# A helical minibinder at the surface of ComFB

The starting design was a 94-residue, three-helix minibinder set against competence protein ComFB from Eubacteriaceae.

Target sequence: MENNLHLKNYTEILIDEAIEKLWSEMEDICKCQRCYYDTKAIALNHLPSKYTVTTKGEVYTKINNFRNQIQVDVMKEVMKAIMTVSEHCSHNPEEAVKY

Starting binder sequence: DALSEEFLNAFKKVREFVREMAEEMVEYNKKVRKRKKKKKKRARRIIKSIKKTMKKVGEDLFENIMRQSANEEEAREMYEEFEEDIEEAADKMQ

Modelled complex:
């Protein structure tokens, strides 16, 4: 019997999605790799983790249910993280390092 | 068909999102006003972009909640409350 179980933190997945969406709508902020991970780290530290053991097929169903429960909190904390990183960032968006 | 506690809590969280984001922008704007003229100009463009995004996110979150649960009459009342929150936030962020 083969084991196809995976350990996932659904909160991290939702944070990645939120950053991608919000950055696509924002102008004049630095979107380099360092700013991405700084944003993600701040948001992760302000949101509860949701580690779940799952199989491949269950990921989509379970993450959608979890998304509906926490989406407002995720968007709030990611927006706050983006503002914090933007406040301290000295990068020129035209000179941002590609990643 | 009565509103569930989960739905009411979700609506409350969207209202808190709008209010909290407006407060964060006020604090951010205070820090920007202390900057040199050149840095202030760039920061104001960033603030404008963030304001636009916060409004859109709030509206998207609200519509997603309304699409899932509310009956027509309750949705209308909640929509009016949400619009007032958006207007108050916009005034505060001026």
């Amino acid at each position: 019997m083969e084991n196809n179980l995976h350990l996932k933190n659904y909160t991290e997945i939702l944070i990645d999605e939120a950053i991608e969406k919000l950055w696509s709508e924002m102008e004049d902020i630095c979107k380099c790799q360092r700013c991405y991970y700084d944003t993600k780290a701040i948001a992760l530290n302000h949101l509860p983790s949701k580690y779940t053991v799952t199989t491949k097929g269950e990921v989509y169903t379970k993450i959608n249910n979890f998304r509906n429960q926490i989406q407002v909190d995720v968007m709030k904390e990611v927006m706050k993280a983006i503002m914090t990183v933007s406040e301290h960032c000295s990068h020129n968006p035209e000179e941002a390092v590609k990643y | 068909d009565a509103l569930s506690e989960e739905f009411l809590n979700a609506f409350k969280k969207v209202r808190e999102f709008v209010r909290e984001m407006a407060e964060e922008m006020v604090e951010y704007n205070k820090k920007v006003r202390k900057r040199k003229k050149k840095k202030k100009k760039r920061a104001r463009r960033i603030i404008k972009s963030i304001k636009k995004t916060m409004k859109k996110v709030g509206e998207d979150l609200f519509e997603n909640i309304m699409r899932q649960s509310a009956n027509e009459e309750e949705a209308r009342e909640m929509y009016e409350e949400f619009e007032e929150d958006i207007e108050e936030a916009a005034d505060k962020m001026q």

All structures and effects on binding here are a prediction model's estimates, presumably reasonable but never measured.

Two binder helices formed the interface. Their Phe17, Met21, Ile50, Val57 and Leu61 covered a nonpolar strip made by the target's Val72, Met75, Met79 and Met83. Around it, binder Lys13, Glu20, Lys31, Arg45 and Lys56 formed salt bridges with target Asp73, Lys76, Glu87, Asp28 and Glu25, respectively. This design was the first incumbent, the best so far, on which swaps were made until a variant surpassed it.

## 1. F17L/E20I

With F17L/E20I introduced, the predicted verdict for binding was severe impairment. Binder Phe17 had rested against target Met75 and Lys76, while Glu20 paired with that lysine. The variant could not be placed reliably. Losing either the aromatic surface or the charge may have been responsible.

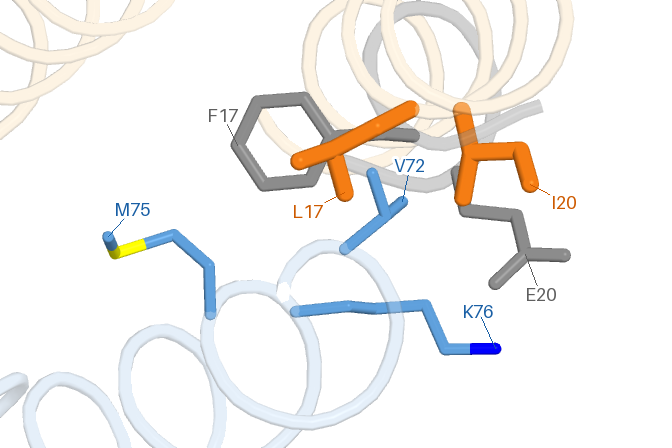
F17L/E20I, with old side chains in gray, new ones in orange, and target Val72, Met75 and Lys76 in blue. In every panel, a dashed line is a polar contact in that particular model; the text goes by what most predictions agree on, which may be fewer bonds.

## 2. M21V/R35Q/T53I

Relative to the incumbent, M21V/R35Q/T53I reduced predicted binding. Binder Met21 had reached target Lys76, Met79 and Lys80, which the shorter valine failed to engage. Gln35 gave up a hydrogen bond to the target's Glu87 backbone, and binder Met54 left Met79. Ile53 added contact with target Leu22 and Glu25, apparently too little compensation.

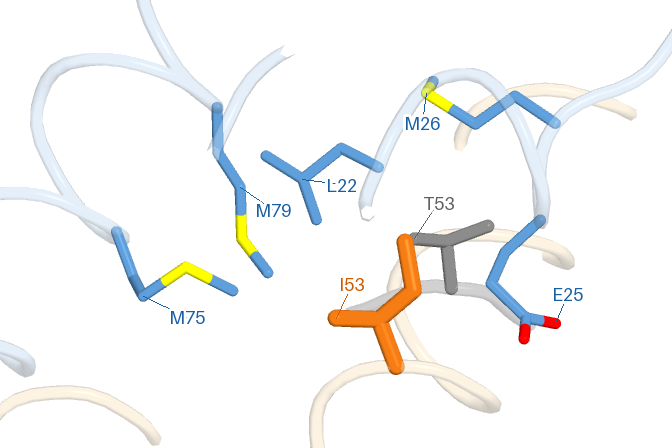
T53I with target Leu22, Glu25, Met26 and Met79.

## 3. V14I/E20M

The V14I/E20M change seemed to hurt modelled binding badly. Binder Val14 had only grazed target Val72, whereas Glu20 had bridged to Lys76. No dependable arrangement emerged. Suspicion again fell on the missing carboxylate, although added bulk at position 14 could have contributed.

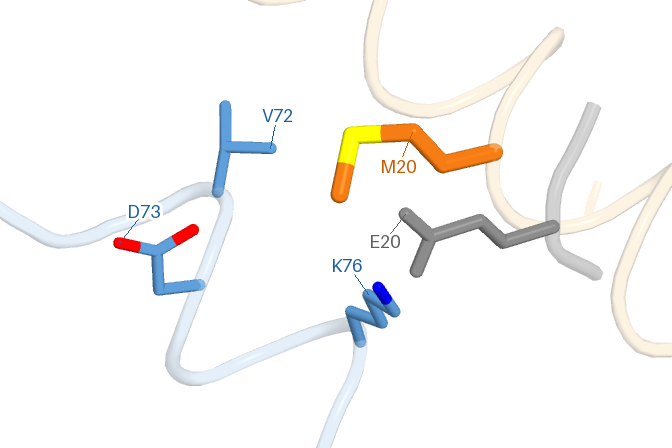
E20M with target Val72, Asp73 and Lys76.

## 4. K13R/I46V/Q68L

For K13R/I46V/Q68L, the computed verdict was a large impairment. Binder Arg13 preserved the bridge to target Asp73 and bonded to the Gln69 backbone, but left Val72. The smaller Val46 retained target Ile29 while losing Asp28, and binder Met54 left Met79. Position 68 stayed unengaged. Thinner packing may have outweighed the new hydrogen bond.

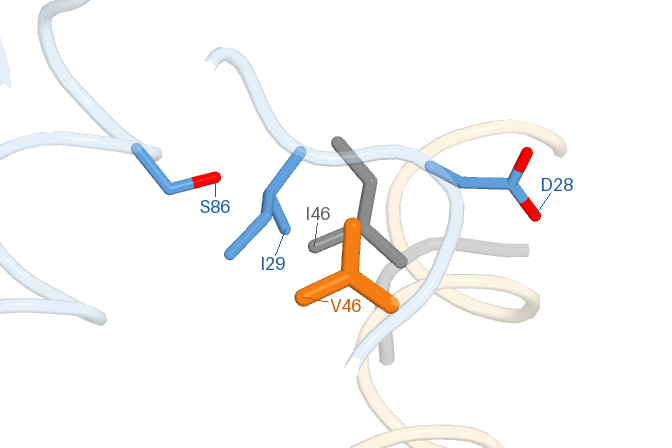
I46V with target Asp28, Ile29 and Ser86.

## 5. E20S/E24D/Y28E

The E20S/E24D/Y28E variant sharply reduced expected binding. Binder Ser20 offered target Lys76 a hydrogen bond in place of a salt bridge, and Asp24 lost the close fit against Lys80 and Met83. Glu28 still met target Met83, but dropped the tyrosine's bond to Ser86 and brought negative charge beside Glu87, a probable source of repulsion.

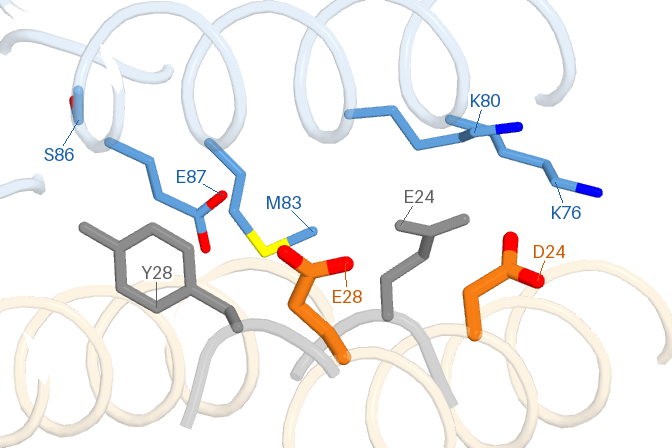
Y28E and E24D with target Lys80, Met83, Ser86 and Glu87.

## 6. M25L/R45A

The M25L/R45A change appeared to hurt predicted binding. Binder Leu25 met target Met83 as the methionine had. Ala45 still touched target Asp28 but could not pair with its charge, and binder Met54 lost Met79. The broken salt bridge was a plausible cause.

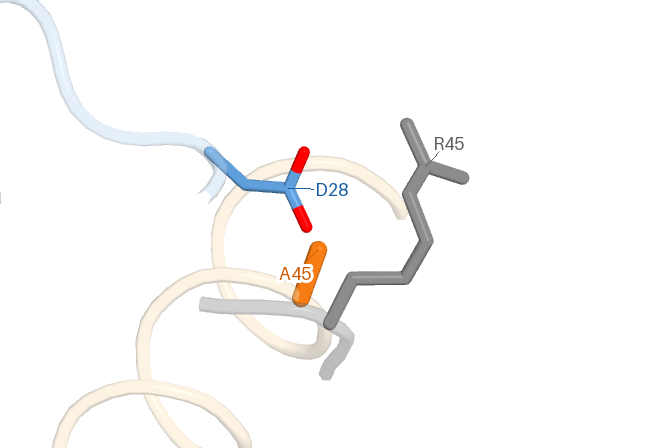
R45A beside target Asp28.

## 7. M21I/E24P/E88K

Introducing M21I/E24P/E88K brought a prediction of severe impairment. Binder Met21 and Glu24 had together covered target Lys76, Met79, Lys80 and Met83, while binder Glu88 lay outside the interface. The variant's placement was uncertain. Proline lacks the backbone hydrogen that a helix uses and may have disturbed helix 1, while branched isoleucine lacks methionine's reach.

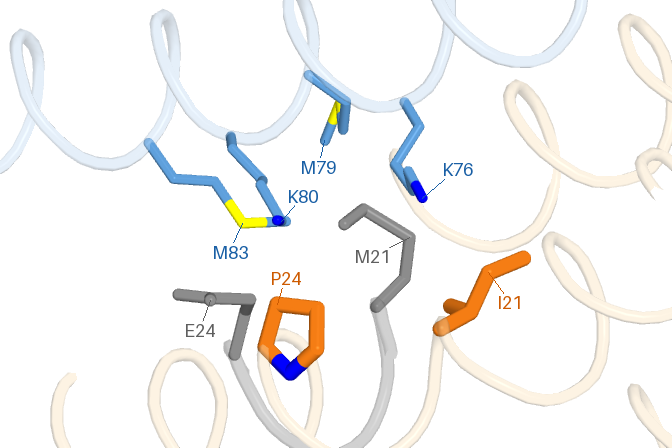
M21I/E24P with target Lys76, Met79, Lys80 and Met83.

## 8. E20M/R45K/L61R

Against the incumbent, E20M/R45K/L61R greatly reduced computed binding. The swaps removed the acidic partner of target Lys76, altered the basic partner of Asp28, and put a charge where leucine had covered nonpolar Val72. Without a trustworthy model of the complex, the blame could not be apportioned.

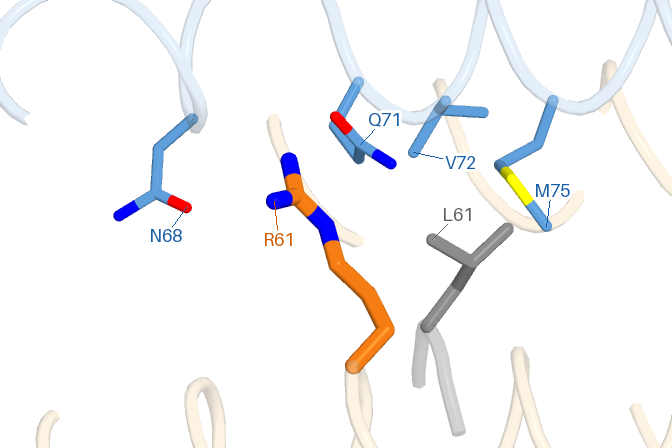
L61R with target Asn68, Gln71, Val72 and Met75.

## 9. R42I/I46L/Q68L

The R42I/I46L/Q68L change seemed very damaging in the prediction. Binder Arg42 had bonded to the target's His91 backbone and lain against Pro93, while Ile46 fitted against Asp28 and Ile29. Binder Gln68 had no lasting partner. The variant found no convincing position, perhaps because its holds on two target loops changed at once.

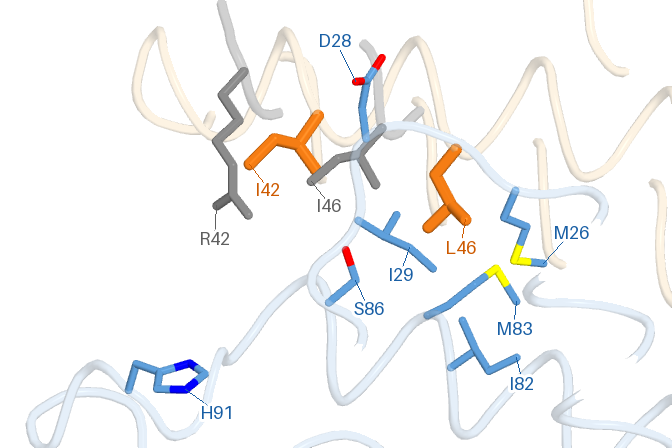
I46L and R42I with target Asp28, Ile29, Ser86 and His91.

## 10. Y28F/K31R/I50L

With Y28F/K31R/I50L, the predicted verdict was essentially no change, and the incumbent stayed. Binder Phe28 kept target Met83 and Glu87 without the hydroxyl's bond to Ser86, and Arg31 preserved the bridge to Glu87. Leu50 retained target Met83 and, like binder Phe17, gained Met79. These conservative swaps appeared to be tolerated together.

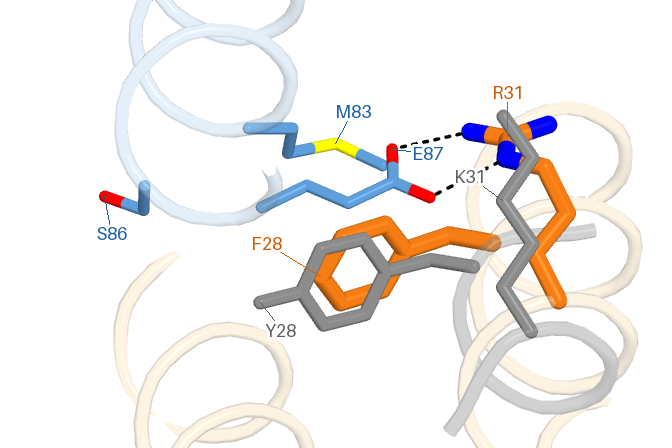
Y28F and K31R with target Met83, Ser86 and Glu87.

## 11. R45K/I46N/L61W

The R45K/I46N/L61W variant lowered modelled binding steeply. Binder Arg45 and Ile46 had held the target loop at Asp28 and Ile29, and Leu61 had covered Val72. New contacts could not be assigned with confidence. Polar asparagine in a packing position and bulky tryptophan in leucine's place were both possible liabilities.

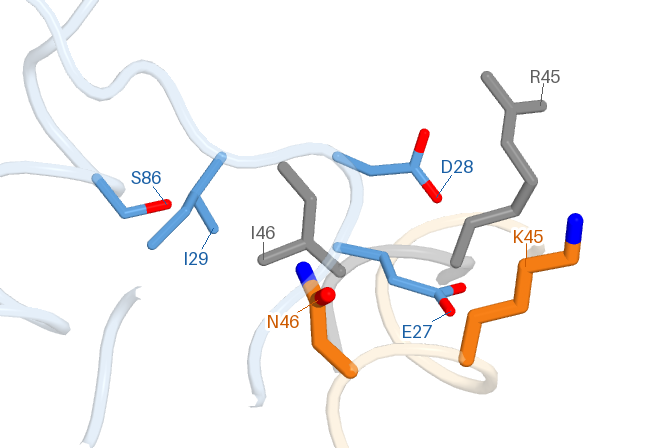
I46N and R45K, superimposed on the earlier design's pose, with target Glu27, Asp28 and Ile29.

## 12. Y28F/I86L

The Y28F/I86L change seemed to help predicted binding, and this variant became the incumbent. Binder Phe28 again kept target Met83 and Glu87 while giving up the Ser86 hydrogen bond. Nearby, binder Arg35 gained contact with target His88, and Lys36 bonded to the Cys89 backbone. The binder's own position 86, in helix 3, engaged the target neither before nor after, so any contribution was presumably indirect. Neither swap was tested alone.

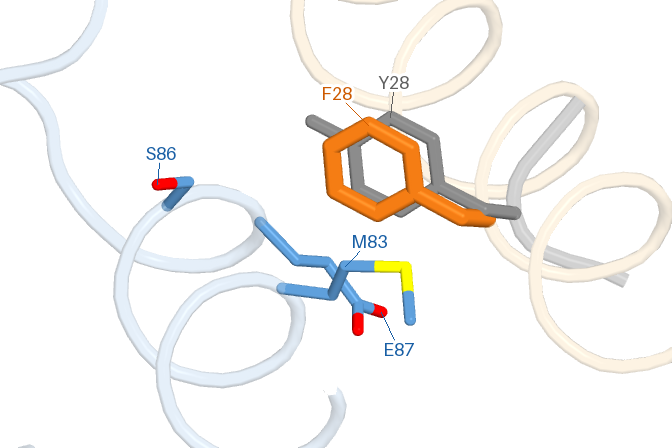
Y28F with target Met83, Ser86 and Glu87.

## 13. S49Q/K52R/Y79R

When S49Q/K52R/Y79R was added, the computed verdict was improvement, and all three swaps were carried forward. Binder Ser49 had touched target Glu27 and bonded to its backbone. The longer Gln49 kept that bond, lay against Met26 and Asp28, and bonded to both backbone and side chain of Asp28. Arg52 reached the target's Glu25 backbone, which lysine had not, while binder position 79 remained unengaged. A richer hydrogen-bond network along this loop probably explained the gain.

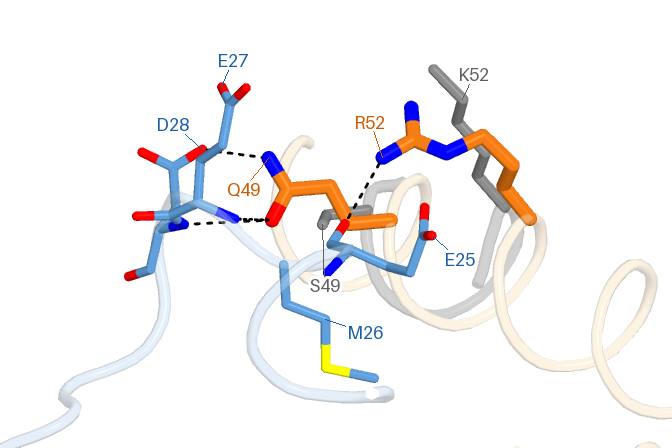
S49Q and K52R with target Glu25, Met26, Glu27 and Asp28.

## 14. E24P/K31R/Q49S

Relative to the new incumbent, E24P/K31R/Q49S reduced expected binding. Restoring serine confined binder position 49 to target Glu27, and Pro24 kept Met83 but lost Lys80. Binder Lys36 and Arg42 also shed loop contacts. A salt bridge from Arg31 to target Glu87 evidently did not make up the difference.

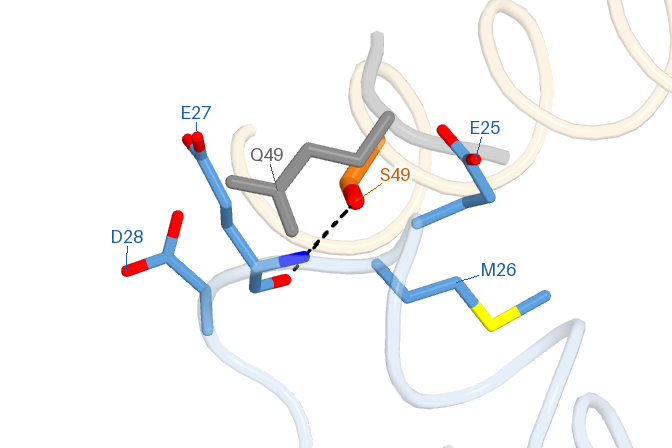
Q49S with target Glu25, Met26, Glu27 and Asp28.

## 15. A10S/I50L/L61Q

The A10S/I50L/L61Q change appeared to hurt computed binding. Binder position 10 stayed unengaged, Leu50 kept target Met26 and Met83, and Gln61 still touched Val72. Elsewhere, binder Lys13 left Val72, Phe17 traded Met75 for Val72 and Met79, and Lys36 lost Cys89. A polar amide may have been a poorer cover for the target's valine than leucine.

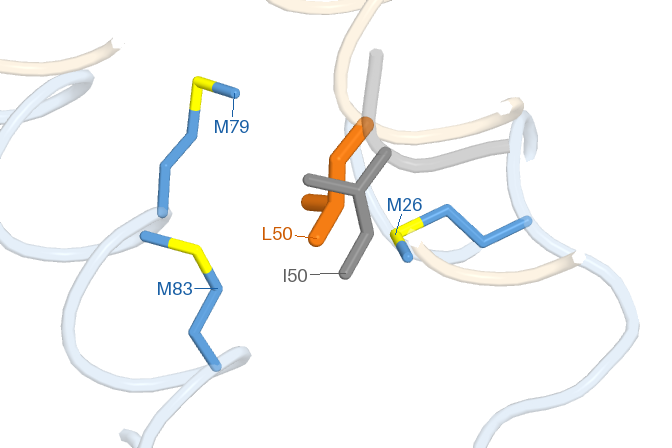
I50L with target Met26, Met79 and Met83.

## 16. L3M/Q68F

For L3M/Q68F, the predicted verdict was no real change, and the swaps were not kept. Neither binder position held the target before or after, consistent with that indifference. Binder Arg42 slipped from target Pro93 at no evident cost.

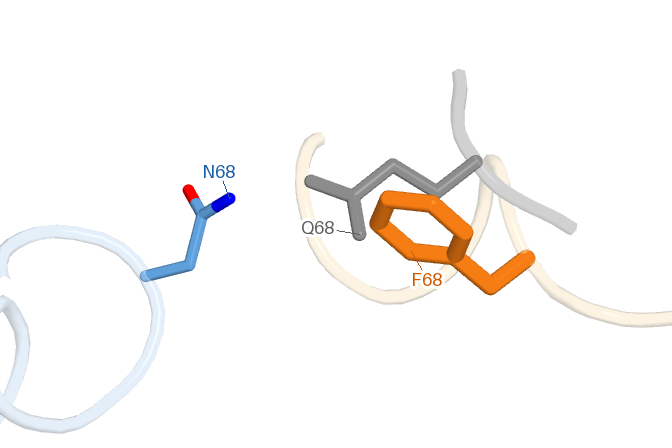
Q68F with target Asn68.

## 17. E24Y/K31L/T53A

The E24Y/K31L/T53A variant did essentially nothing to modelled binding, leaving the incumbent in place. Binder Tyr24 retained target Lys80 and Met83 and added a hydrogen bond to Thr84. Leu31 only brushed target Glu87, and Ala53 kept Glu25 but lost Met26 and Met79. Either gains balanced losses or these contacts mattered little.

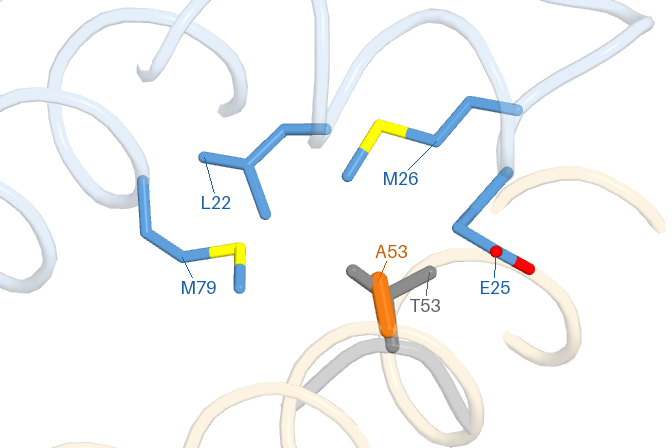
T53A with target Leu22, Glu25, Met26 and Met79.

## 18. D60E/L61Q

The D60E/L61Q change seemed to hurt in the prediction. Binder Glu60 preserved aspartate's bridge to target Lys21, and Gln61 remained against Val72. As in variant 15, binder Lys13, Phe17 and Lys36 lost target Val72, Met75 and Cys89, respectively. The recurrence implicated the shared L61Q swap without isolating it.

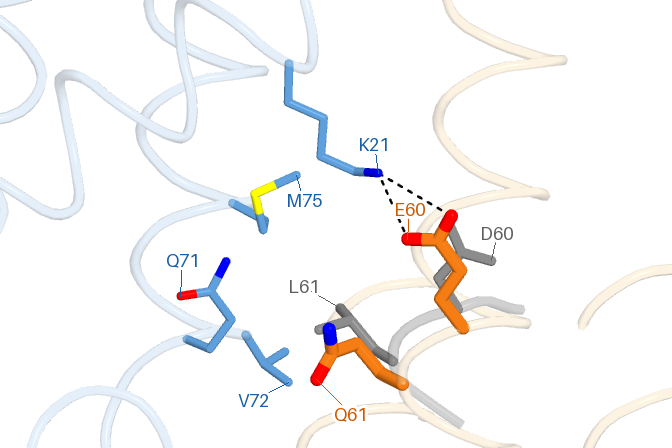
D60E/L61Q with target Lys21, Gln71, Val72 and Met75.

## 19. F28L/K31A/I50V

With F28L/K31A/I50V, the computed verdict was severe impairment. Binder Phe28 had lain across target Met83, Ser86 and Glu87, a patch that leucine scarcely reached. Ala31 lost target Glu87, Val50 exchanged Met26 for Met79, and binder Lys36 and Arg42 lost backbone bonds to Cys89 and Asp28. Since variant 17 had tolerated losing Lys31, the missing ring or the smaller residue 50 seemed likelier causes.

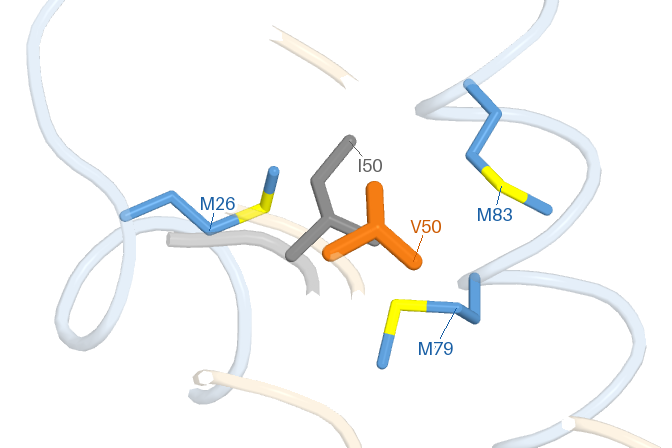
I50V with target Met26, Met79 and Met83.

## The resulting design and what ComFB asks of a binder

The best design was variant 13, which carried Y28F/S49Q/K52R/Y79R/I86L. It was predicted to bind far better than the start, with a confidently modelled interface.

Final binder sequence: DALSEEFLNAFKKVREFVREMAEEMVEFNKKVRKRKKKKKKRARRIIKQIKRTMKKVGEDLFENIMRQSANEEEAREMREEFEEDLEEAADKMQ

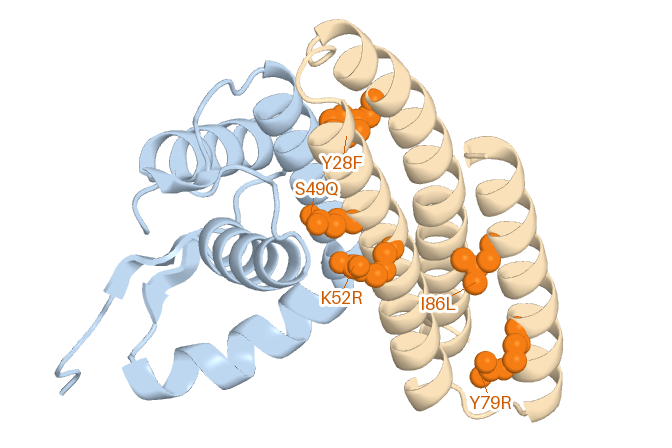
The whole final complex, with the target pale blue, the binder pale orange and side chains differing from the start as orange spheres.

The predictions favored nonpolar cover for the target's Val72 and methionine-rich strip, supplied by binder Phe17, Met21, Ile50, Val57 and Leu61, with an aromatic ring at position 28 over target Met83. At the target's Met26 to Ile29 loop, they favored binder Ile46 for packing and Arg45 opposite Asp28, with long hydrogen-bonding side chains at 49 and 52 reaching the backbone in and beside the loop. They also favored binder Glu20 opposite target Lys76: every variant that replaced Glu20 or Ile46 fared far worse.

Changes to avoid, by the same predictions, included branched residues at binder position 21, proline at 24, an acid or leucine at 28, and polar or oversized side chains at 61. Positions 31 and 53 appeared more forgiving. Because swaps always came in groups, each of these preferences remained an inference from combined effects.